Substitutions in a nanobody against a Priestia DUF5082 family protein

The surface covered by this nanobody lay along the helices of a DUF5082 family protein from Priestia, where acidic and polar side chains mingled with a few hydrophobic ones. All structures and binding changes described here were computed, not measured in a laboratory.

Target sequence: MFDELLVKMLTNNVSHLEEEMALNNKKIMQLQSAHDEISLEQEELMNNANLVNNPQLSSESWAGKYATEFSENRSKLEHAFKEIGNNQVEKVLQTIETKITYLQNQNRSLGESISSVNNRINQLNIEKE

Starting nanobody: QVQLQESGGGLVQAGGSLRLTCALSERSLSLRALGWFRQPPGKEREFVASLNLLDGSLHYTDSVKGRFTISRDNAENTLYLQMNSLKTEDTAVYYCAAGRGLYTTDISRMRYWGQGTQVTVSS

Predicted starting complex, target first:
Amino acid sequence: MFDELLVKMLTNNVSHLEEEMALNNKKIMQLQSAHDEISLEQEELMNNANLVNNPQLSSESWAGKYATEFSENRSKLEHAFKEIGNNQVEKVLQTIETKITYLQNQNRSLGESISSVNNRINQLNIEKE
Amino acid sequence: QVQLQESGGGLVQAGGSLRLTCALSERSLSLRALGWFRQPPGKEREFVASLNLLDGSLHYTDSVKGRFTISRDNAENTLYLQMNSLKTEDTAVYYCAAGRGLYTTDISRMRYWGQGTQVTVSS
């Protein structure tokens, strides 16, 4: 009687731990999906930075001062795009990675707890014999 | 832009060994995954081995566990696949792959691919 109640309590505990792991896995999948989407946008941003250098100087009426100022403005724009892509978006990706790692470590700990509780259940069942 | 080039393929007798090398170049954006995939004759490309660059974890398909070892030389920017105890079913074109996503075993998550190197294992 007492051993049966203890086995039921331990079985319920395993079920709770398994539910917590499943919730964490769902969060991990959502974060991985967001990471994939953001990294795709980062690549597009960097590609757009390269396109800024496409020349538009087809008219012979342009003179050195205006052509120089245009080139300087394009260079500044390209630099700003690369700064955002290389530094700001990368920091967002790293933040997502940190959260994923935290959740994965939490699940590893839950898995160890599940194994420990299952071992106790098995021992109790053997002792009943 | 990331470029990958494999080398080290060839013809080898069953039970033999080969070491595949993948040179990576132009690291303008951070990678999160490196891996090896293979395409056996008449079959689809399949996962072989991977390295998660975030946590260093390694993954292998079941048929190569204990025989193949993936490794990386950070200083040379090179990925390796050591293949021991080769079997005829290991015959395939081997591809080095890299990705920016965190799924290291999923072929659809690998954005950058090499041209492939042929490995032929004769009986």

Numbering is sequential along each chain and follows no antibody scheme. At the start, the binder's arginines formed salt bridges with the target's acids: R32 in CDR1 with E90 and E97, and, in CDR3, R109 with D36 and both R100 and R111 with E43. Each variant was made from, and compared with, the best design so far, called the template.

1. The interaction made by the D55L variant was predicted to keep the strength of the template. In CDR2, the aspartate had only grazed target Q104, whereas leucine packed against it. Meanwhile, binder L29 lost contact with target E43 and M46, and binder S30 lost its hydrogen bond to target E90, perhaps offsetting the gain. The starting design remained the template.

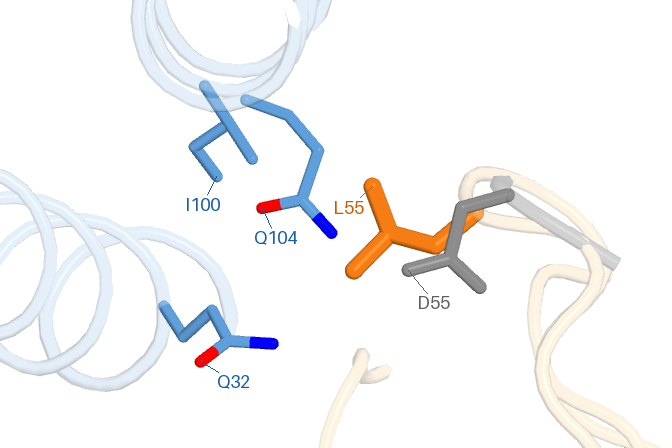
D55L near target Q32, I100 and Q104, with the old binder laid onto the new pose, the old side chain gray, the new one orange and target residues blue. The close-ups each come from a single predicted structure, whose polar contacts are dashed; the description keeps to bonds found in a majority of the models.

2. The predicted consequence of Y103L was preserved binding. The CDR3 tyrosine had rested against target Q32, and the smaller leucine reached both Q32 and D36. The aromatic ring seemed dispensable, but the extra contact brought no clear benefit, and the substitution was set aside.

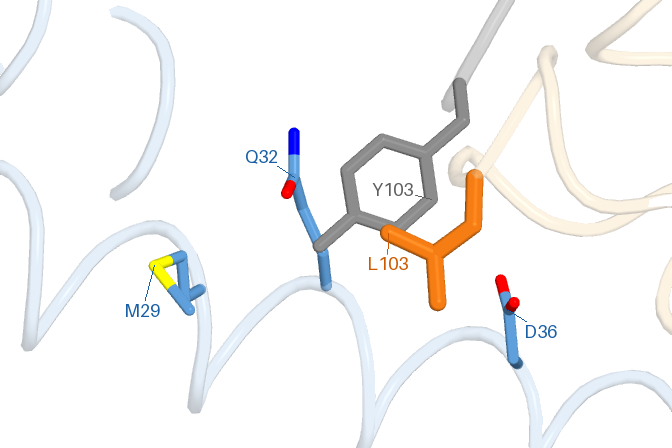
Y103L beside target M29, Q32 and D36.

3. Once D55E+R111N was introduced, the nanobody became a weaker binder in the prediction. Binder D55 had lightly touched target Q104, and R111 had formed a salt bridge with target E43. The variant could not be placed reliably and was dropped. Neutral asparagine cannot preserve that charge pair, a plausible cost, although the longer acid at position 55 may also have contributed.

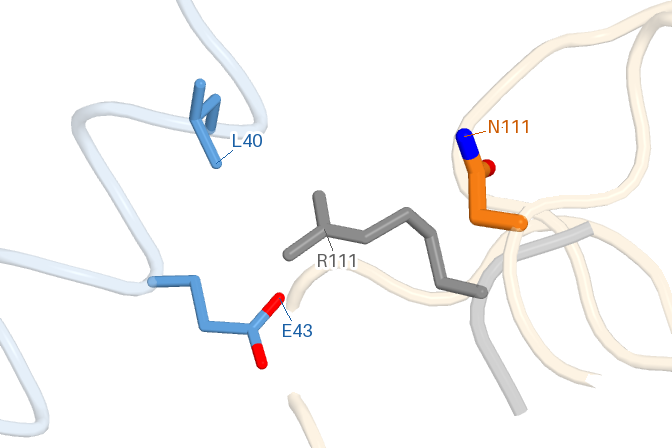
R111N beside target L40 and E43.

4. The modelled interaction of the D55L+G101L variant gained strength over the template. Both original residues had made only marginal contact. Now binder L55 packed against target I100 and Q104, with a backbone hydrogen bond to Q104, while L101 in CDR3 lay against target D36 and L40. Hydrogen bonds also appeared from binder N52 to target Q32 and from the backbone of binder Y103 to target D36, while binder L29 lost its contacts. Since D55L alone had changed little, the gain seemed to need G101L, by itself or in partnership. This variant became the template.

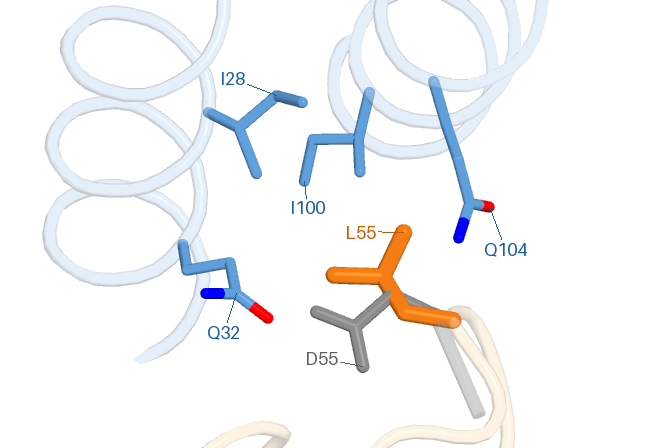
D55L near target I28, Q32, I100 and Q104, with the old binder laid onto the new pose.

5. The computed consequence of L54D+R109Q was greatly weakened binding. L54 in CDR2 had packed against target E97 and I100, while binder R109 had by now only brushed target L40. No dependable binding arrangement emerged, and the template stayed. An aspartate beside E97 would be expected to replace packing with repulsion, but the simultaneous loss of arginine's charge left the cause unresolved.

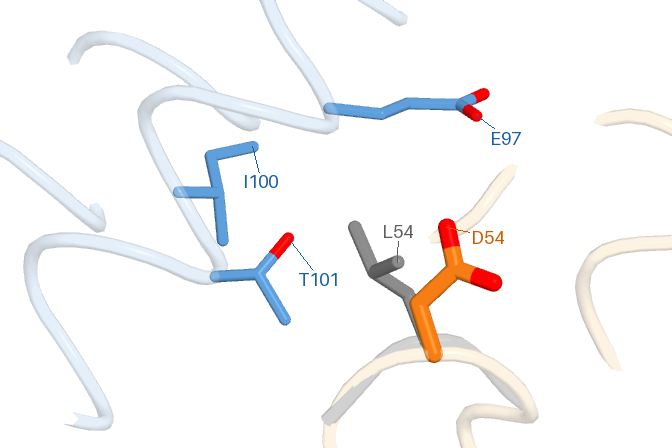
L54D near target E97, I100 and T101, with the variant laid onto the earlier design's pose.

6. With L29D+L101G introduced, the nanobody was predicted to bind neither more tightly nor more weakly. Position 29 in CDR1 had no lasting contact in either form. Glycine at 101 gave up the packing against target D36 and L40, and binder N52 lost its hydrogen bond. In possible compensation, binder L54 reached target T101, binder R100 paired with target E90, and binder Y103 met target Q32. L101 thus appeared replaceable in this setting, though the template retained both leucines.

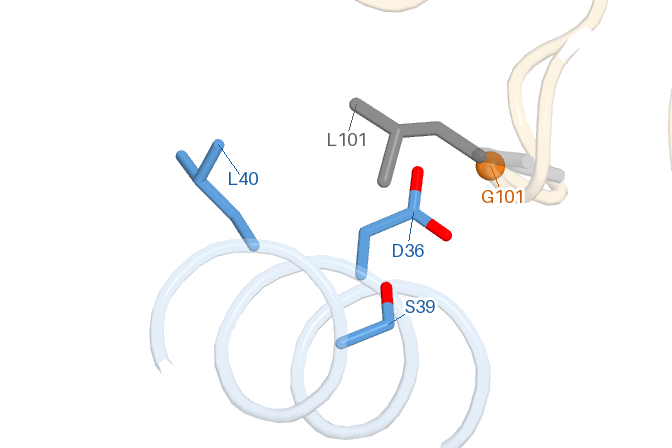
L101G beside target D36, S39 and L40.

7. The interaction made by the I107P variant gained predicted strength over the template. Neither residue at this CDR3 position held a steady contact with the target, and the only new contact was binder R109 settling against target L40. Proline restricts the backbone and may have steadied a useful loop shape, but the contacts alone did not explain the gain. P107 was carried forward.

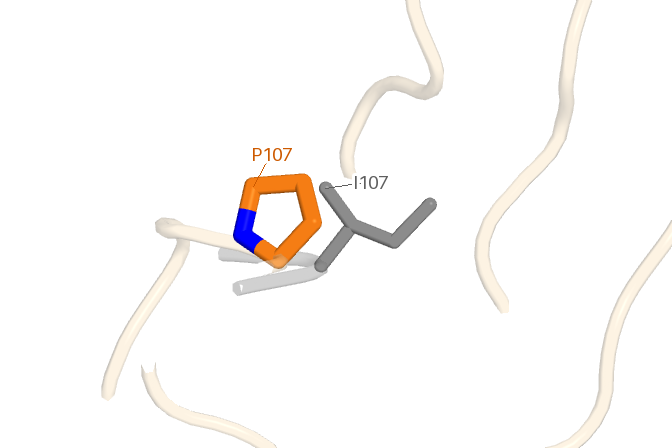
I107P, with no target residue close enough to be drawn.

8. The expected consequence of R109I was weakened binding. Isoleucine packed against target L40, as arginine had, so the direct contacts offered no explanation. The positive charge may have been useful near this acidic surface even without a salt bridge. The template kept R109.

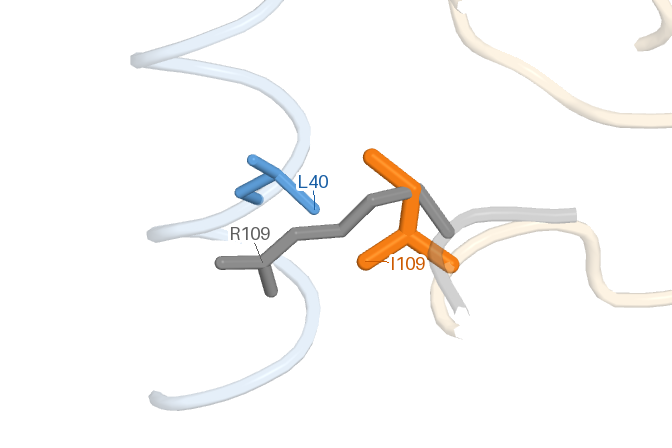
R109I beside target L40.

9. Once L55D was introduced, the nanobody became a far weaker predicted binder. The restored aspartate still touched target Q104 and hydrogen-bonded to it, but the packing against target I100 and the backbone hydrogen bond disappeared, as did the bond from binder N52 to target Q32. Leucine's value apparently depended on its setting: it had made little difference in the first variant, where it did not pack against I100. L55 stayed.

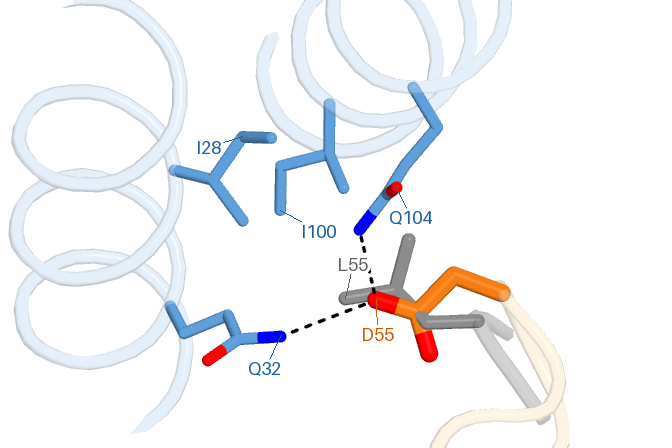
L55D beside target I28, Q32, I100 and Q104.

10. The computed interaction of the R109D variant lost much of the template's strength. Arginine had lain against target L40, which the short aspartate scarcely reached. The reversed charge may also have been repelled by target acids such as D36. That would fit the order seen here, with positive ahead of neutral and neutral ahead of negative. The variant was discarded.

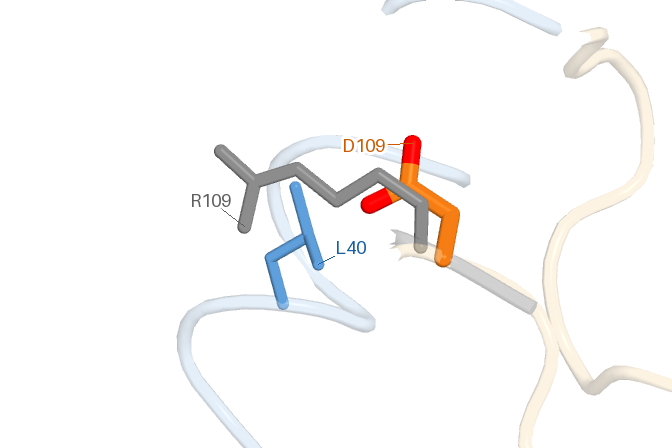
R109D beside target L40.

11. The modelled consequence of L55I+L102F was preserved binding. Isoleucine kept the contact with target Q104 but lost I100 and the backbone hydrogen bond. In CDR3, phenylalanine retained L102's packing against target Q32 and H35 and its backbone bond to D36, and also reached E97. Binder R111 stopped packing against target E43. Either both hydrophobic replacements were tolerated or their effects cancelled, and the template was unchanged.

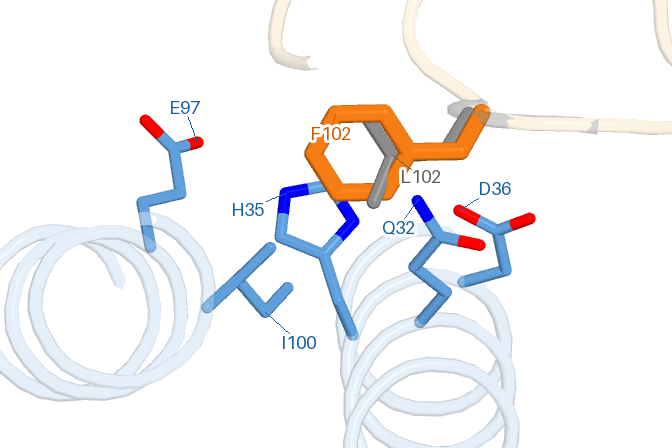
L102F among target Q32, H35, D36, E97 and I100.

12. Once Y103L was introduced into the current template, the nanobody was predicted to bind more tightly. Here tyrosine had offered only a backbone hydrogen bond to target D36. Leucine kept that bond and nestled against target M29, Q32 and S33, its branched side chain perhaps fitting the helix better than a flat ring. Binder R109 traded target L40 for a salt bridge with D36, while binder R111 lost its packing against target E43. The same substitution had been neutral in the starting design, so the intervening changes had probably altered how CDR3 sat. L103 joined the template.

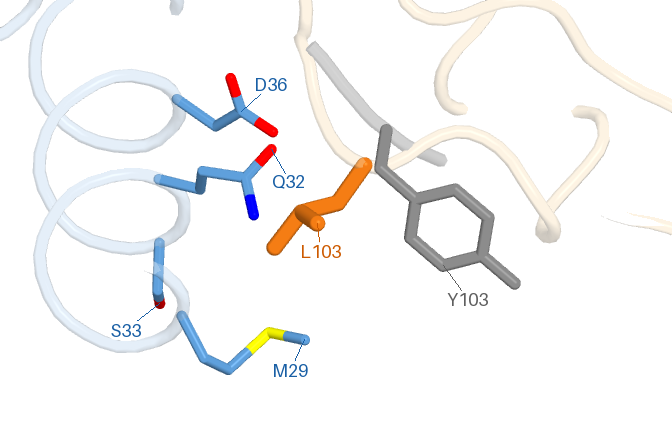
Y103L beside target M29, Q32, S33 and D36.

13. The predicted consequence of L102R was severely weakened binding. Leucine had packed against target Q32 and H35, its backbone bonded to D36, whereas the variant had no trustworthy placement. Despite the nearby acids, this spot seemed to suit leucine or phenylalanine better than a long, charged side chain that is costly to remove from water. L102 was retained.

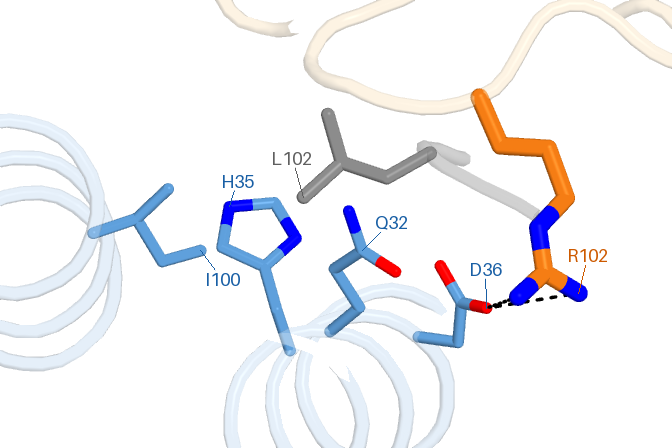
L102R among target Q32, H35, D36 and I100.

14. The interaction made by the L55M+L102R variant was computed to be far weaker than the template's. Binder L55 had covered target I100 and Q104, and L102 target Q32 and H35, but the new complex was too uncertain for contacts to be assigned. L102R alone had already caused a large loss, so methionine provided no rescue and its own effect remained unknown. Neither substitution was kept.

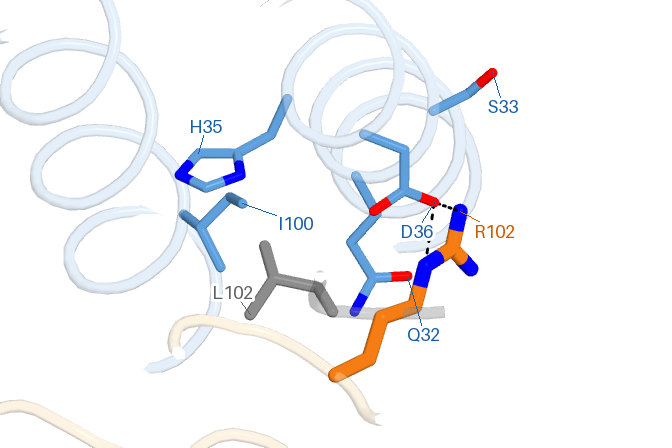
L102R among target Q32, S33, H35, D36 and I100.

15. With L103E in place, the nanobody was expected to be a weaker binder. Glutamate preserved the backbone hydrogen bond to target D36 but lost the packing against M29, Q32 and S33. That loss, along with a negative charge near D36, probably accounted for the decline. The template kept L103.

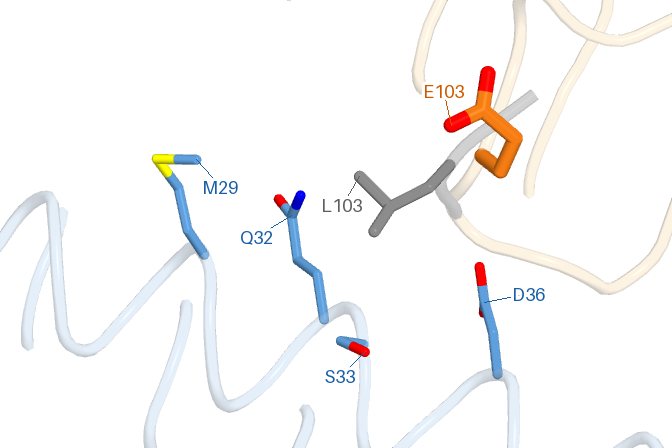
L103E beside target M29, Q32, S33 and D36.

The best design overall was variant 12, carrying D55L+G101L+Y103L+I107P. Its interface was modelled with confidence, and its predicted binding was far better than that of the starting nanobody.

Final nanobody: QVQLQESGGGLVQAGGSLRLTCALSERSLSLRALGWFRQPPGKEREFVASLNLLLGSLHYTDSVKGRFTISRDNAENTLYLQMNSLKTEDTAVYYCAAGRLLLTTDPSRMRYWGQGTQVTVSS

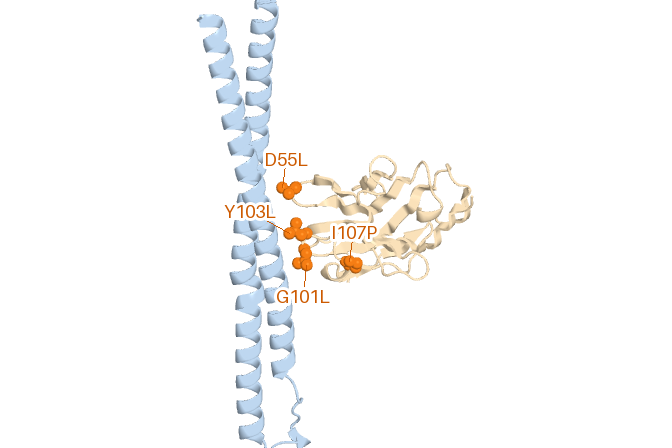
The whole final complex, with the target pale blue, the binder pale orange and the side chains that differ from the start as orange spheres.

Against this target, the predictions favored hydrophobic packing from two binder loops. In CDR2, L54 covered target E97, I100 and T101, and L55 covered I100 and Q104. In CDR3, L102 met target Q32 and H35, L103 met M29, Q32 and S33, and both backbones bonded to D36. Proline was preferred to isoleucine at binder position 107, possibly for loop shape. L101 appeared less essential, and I55 with F102 was tolerated as a pair.

Around this packing, the favored design kept a hydrogen bond from binder N52 to target Q32 and paired binder R32, R100, R109 and R111 with target E97, E90, D36 and E43, respectively, although only R109 was tested alone. The predictions argued against acids at binder positions 55, 103 and 109, and less certainly 54, against removing the positive charge at 109, and against arginine at 102, where they favored a hydrophobic side chain.